# A minibinder against bacterial ammonia monooxygenase

The target was a bacterial protein annotated as ammonia monooxygenase, possibly a single domain of it. Its site comprised an exposed β-strand edge, the neighboring sheet surface and an adjoining loop.

Target sequence: MTKIKLVSGTRGIYSFFCPGCGKYHTINTKDEGYKQPIWGFNGDVDKPTFTPSLAVLSVTNIANEYREMRCHSFIRDGKIQYLSDCDHALAGQTIDMIDE

Starting minibinder, 64 residues: GDGPETVERTRAEGYEMSPLVVRVYERFLADRRFRRMVRARFGKNWQLAVDLMSDKELEELLKQ

All structures were modeled, so every binding effect described here is a prediction rather than a measurement. Each candidate was made from the best design so far, the incumbent, and compared with it. Residues belong to the binder unless assigned to the target.

## The paired strand and first helix

The first candidate was E8Q/T10I, in the strand that paired with the target. E8 had formed a salt bridge with target K23 and touched target V56 and S58, while T10 lay against target W39. According to the prediction, the pair held the target better, and it became the incumbent. Q8 kept contact with target V56 without the salt bridge, and I10 reached target P37 as well as W39. Better coverage of those rings by a nonpolar side chain may have helped, although neither change was tested alone.

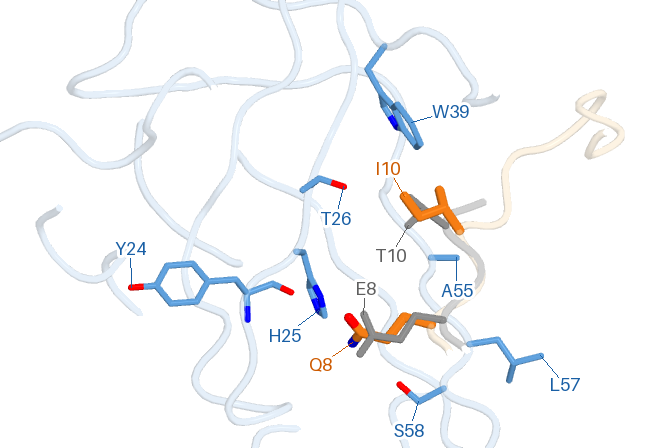
E8Q/T10I near target Y24, H25 and W39, with old side chains gray, new ones orange and target residues blue. Each close-up shows one of several predicted models, with close polar atoms joined by dashes; some don't hold up in repeat predictions, and the text doesn't count them.

V7F/L29V altered two neighbors of target V59. V7 had paired with its backbone, while L29, in the first helix, touched target V59, N61 and Y66. The computed call was a loss. F7 added packing against target V59, but V29 lost that contact and its backbone hydrogen bond to target N61. Valine's shorter reach was a plausible cause.

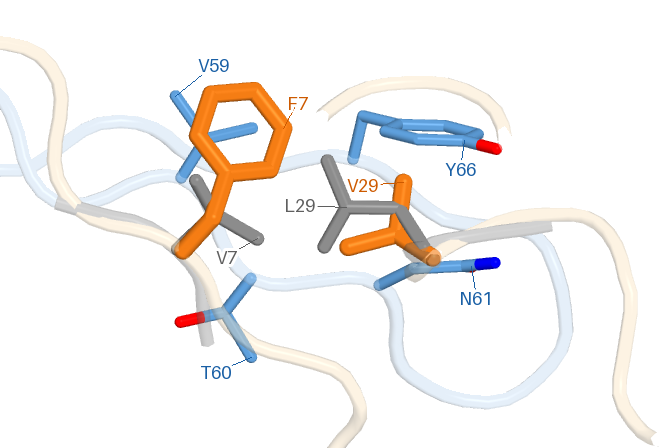
V7F/L29V beside target V59, N61 and Y66.

## Around the target loop

In S18D/D51Q, loop residue S18 had rested on target K35, and D51, in the third helix, had hydrogen-bonded to that lysine's backbone and to target Q36. The variant was predicted to bind worse and was dropped. D18 gained a salt bridge with target K35 and Q51 kept both bonds, but M53 lost its backbone bond to the same lysine. The new ion pair may not have repaid the cost of shedding water.

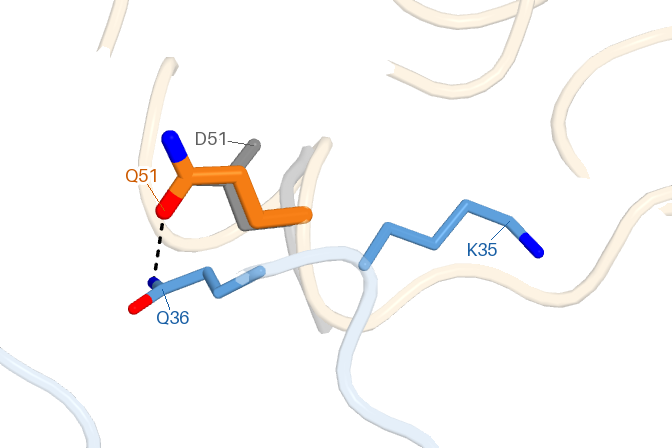
D51Q beside target K35 and Q36.

L52K replaced a third-helix leucine that had touched target T10 and Y34. On the modeling it counted as a winner, and it was carried forward. K52 still lay against target Y34. Elsewhere, T6 met target K23 and Q8 bonded to the backbone of target Y24, while D55 lost its salt bridge to target K35. Lysine probably suited this spot by offering the ring a hydrocarbon stem and placing a positive tip near target E32.

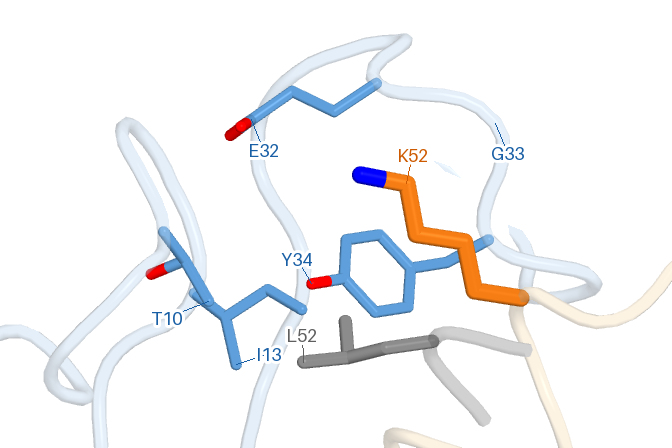
L52K among target T10, E32 and Y34.

M53Q/L58F changed two partners of target K35: loop residue M53 had bonded to it through the backbone, and L58 had leaned on it from the fourth helix. The prediction made this candidate far worse at holding the target. Both contacts survived, although S18 parted from the lysine. That scarcely explained so large a loss; disturbed packing within the binder was one possibility.

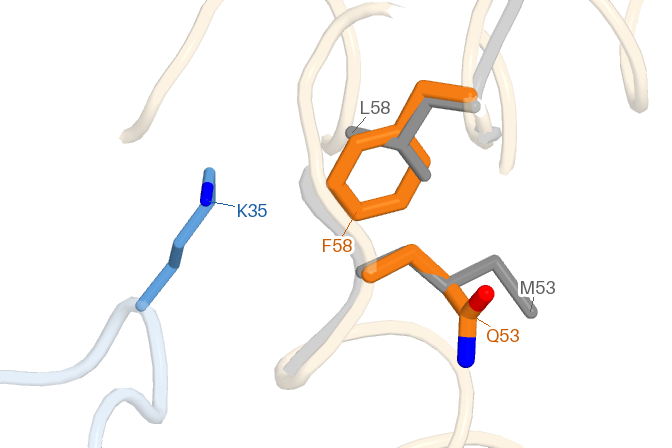
M53Q/L58F around target K35.

## Along the sheet and its flanking tyrosines

L29A shortened the leucine that lay against target V59 and Y66. The predicted result was a loss. A29 retained the backbone bond to target N61 but reached neither side chain, and new contacts elsewhere, including A30 with target Y66, did not compensate. Leucine's length appeared necessary to cover this hydrophobic patch.

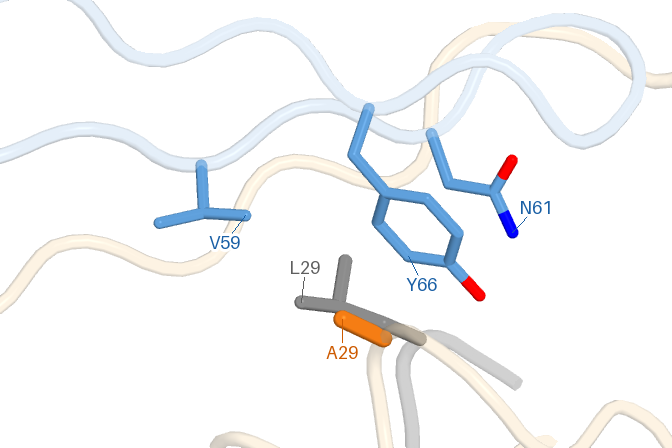
L29A facing target V59, N61 and Y66.

In T6F/K52V, T6 had touched target K23 and hydrogen-bonded to target T60, while K52 lay along target Y34. With weaker modeled binding, the variant was set aside. F6 touched both former partners but lacked the hydroxyl for a hydrogen bond, and Q8 lost its bond to target Y24. V52 still met the ring of target Y34. Removing either polar side chain could have been responsible.

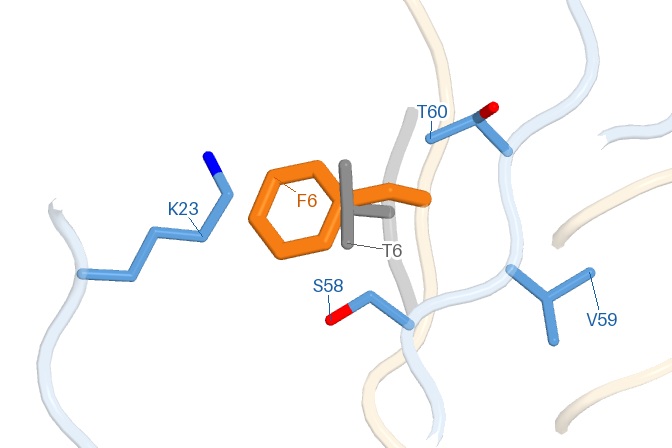
T6F near target K23 and T60.

K52A changed only the lysine beside target Y34. It was judged a loser for predicted binding. Alanine still touched the tyrosine, while T6 lost contact with target K23. Simply reaching the ring seemed insufficient, which pointed to lysine's length or charge.

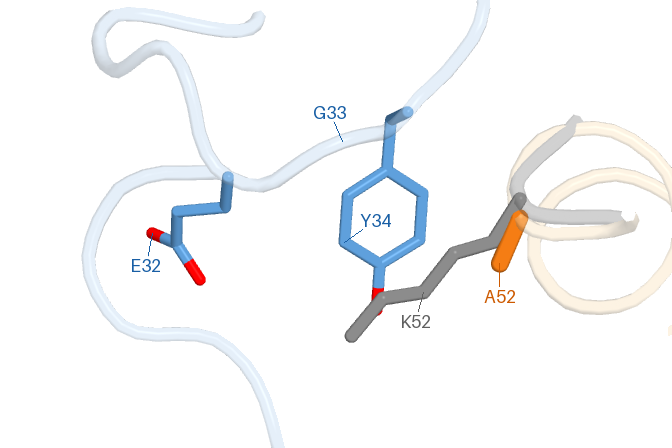
K52A beside target E32, G33 and Y34.

V7L/Q8F returned to the strand, where V7 had paired with target V59, and Q8 had touched target V56 and bonded to target H25 and the Y24 backbone. According to the prediction, the binder's hold became far worse. L7 preserved the pairing. F8 spread over target K23, H25, V56 and S58 but made neither hydrogen bond, suggesting that bulk was a poor substitute for glutamine's amide, though L7 may also have contributed.

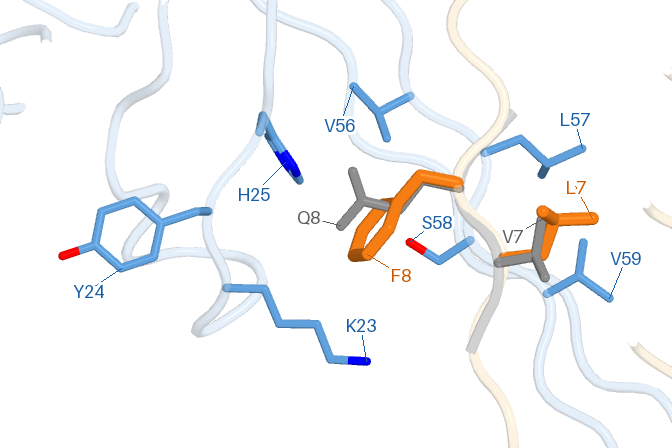
V7L/Q8F with target Y24, H25, V56 and V59.

## The third helix and neighboring loops

L48S replaced a third-helix leucine nestled against target V7 and I13. The computed call was a large loss. Serine only grazed those residues and target T26. Because this change stood alone, it was good evidence that burying this nonpolar patch mattered.

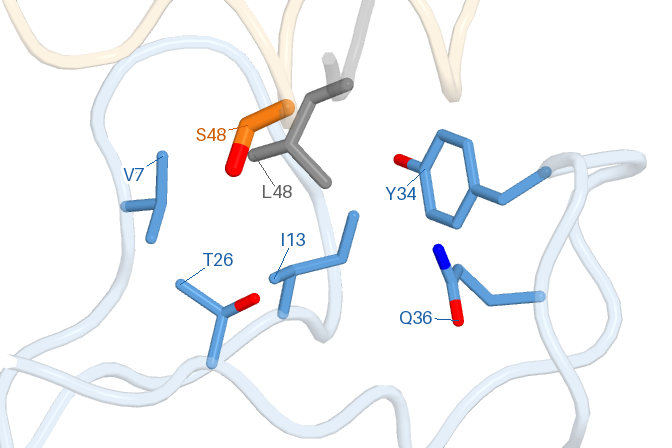
L48S opposite target V7, I13 and T26.

In E5S/Y15V, E5 had paired with the backbone of target N61. Loop residue Y15 had covered target Q36 and P37 and bonded to the backbone of target K35 and Q36. The variant was expected to bind worse and was discarded. S5 kept the pairing, whereas V15 retained only the contact with target P37, making removal of the tyrosine the likelier cause.

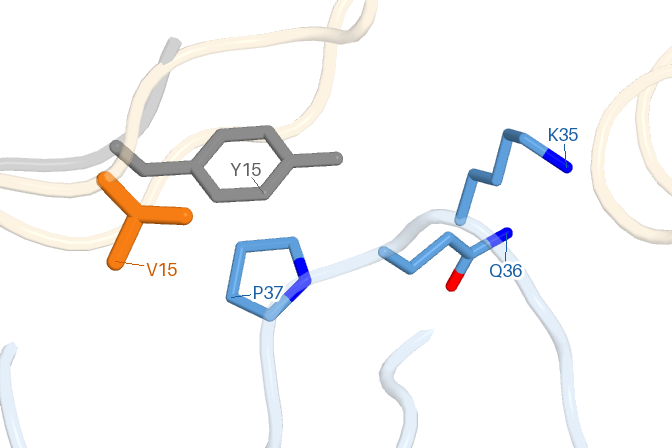
Y15V beside target K35, Q36 and P37.

L48F/D51A changed the leucine on target V7 and I13 together with the aspartate bonded to target K35 and Q36. In the modeling it lost by a wide margin. F48 kept both contacts and added target T26; A51 kept the backbone bond and met target Y34, but lost the bond to target Q36. An ill-fitting ring, the missing bond or both could have accounted for the result.

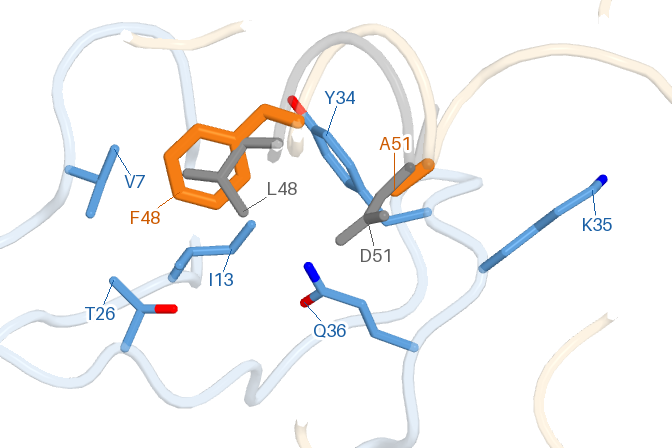
L48F/D51A among target V7, I13, T26 and Q36.

K52Y put an aromatic ring in place of the lysine on target Y34. The prediction was a weaker hold on the target. Y52 maintained that contact, and the salt bridge from D55 to target K35 returned, but T6 left target K23. Again, a flexible, positively charged side chain seemed preferable here.

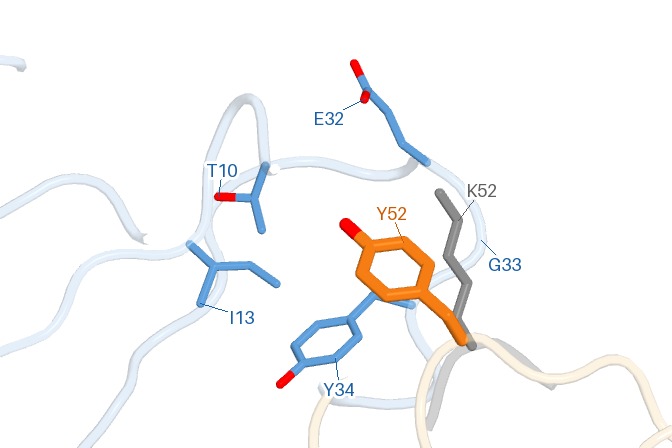
K52Y near target T10, E32 and Y34.

I10T/L48K restored threonine where I10 had touched target P37, W39 and L54, and replaced the leucine on target V7 and I13. The modeled binding call was a loss. T10 no longer reached target P37, and K48 left the nonpolar patch for target Y34 and the backbone of target S8. Reduced hydrophobic burial at either position was a likely reason.

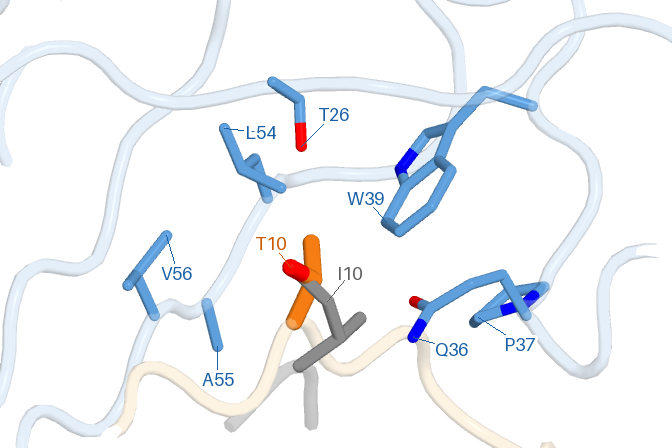
I10T near target P37, W39 and L54.

D51K reversed the charge of the residue bonded to target K35 and Q36. Predicted to bind worse, the variant was dropped. K51 kept both bonds and added packing against target Q36, so the contacts did not explain the outcome. A positive charge near target K35 may have been unfavorable.

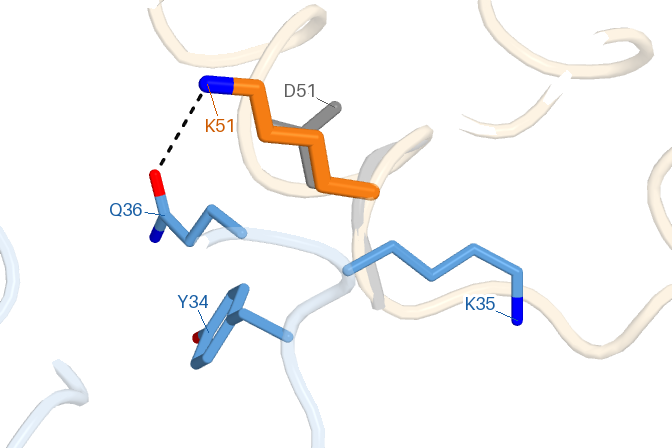
D51K alongside target Y34, K35 and Q36.

E5V/Y15W changed the glutamate paired with target N61 and the tyrosine that covered target Q36 and P37 and bonded to that loop's backbone. It counted as a winner for predicted binding and became the incumbent. V5 kept the pairing, and W15 kept the packing without tyrosine's hydrogen bonds. The broader ring, valine's preference for strands or both may have supplied the gain.

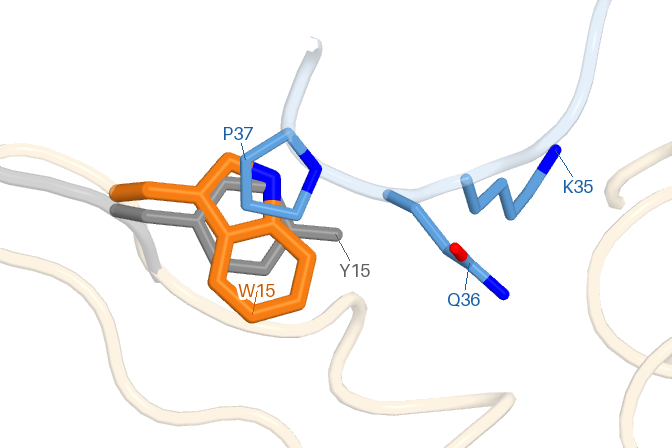
Y15W beside target K35, Q36 and P37.

## The interface as a whole

The best design carried E5V/E8Q/T10I/Y15W/L52K. It was predicted to bind far better than the start, and its interface was modeled with confidence.

Final sequence: GDGPVTVQRIRAEGWEMSPLVVRVYERFLADRRFRRMVRARFGKNWQLAVDKMSDKELEELLKQ

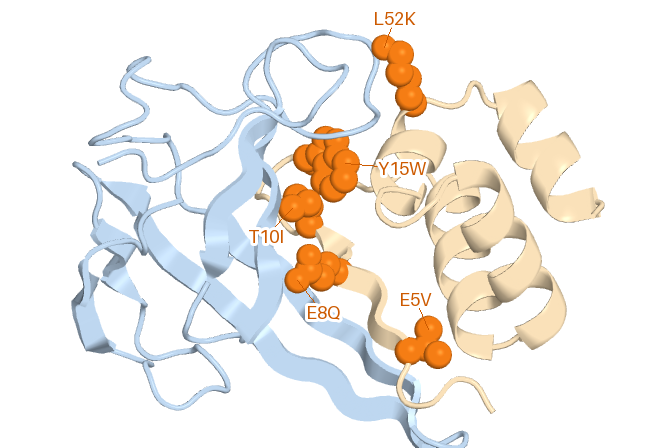
The final complex, with the target pale blue, the binder pale orange and side chains that differ from the start as orange spheres.

The predictions favored a binder strand whose backbone at positions 5, 7, 9 and 11 paired with target N61, V59, L57 and A55. Between these, the preferred side chains matched their surroundings: polar T6 and Q8 for hydrogen bonds, and nonpolar I10 against target P37 and W39. At the target loop, the better designs had a large aromatic residue at 15 and retained M53 and L58. These side-chain preferences all rested on paired changes.

Single changes gave firmer support to leucine at 48 over target V7 and I13, leucine at 29 over target V59 and Y66, and aspartate rather than lysine at 51. They also favored lysine at 52, which in the final model lay on target Y34 and bonded to the backbone of target E32. The predictions argued against shrinking either leucine or making position 52 nonpolar or aromatic. Added bulk was no general remedy, since every candidate that introduced phenylalanine fared worse, even when it gained contacts.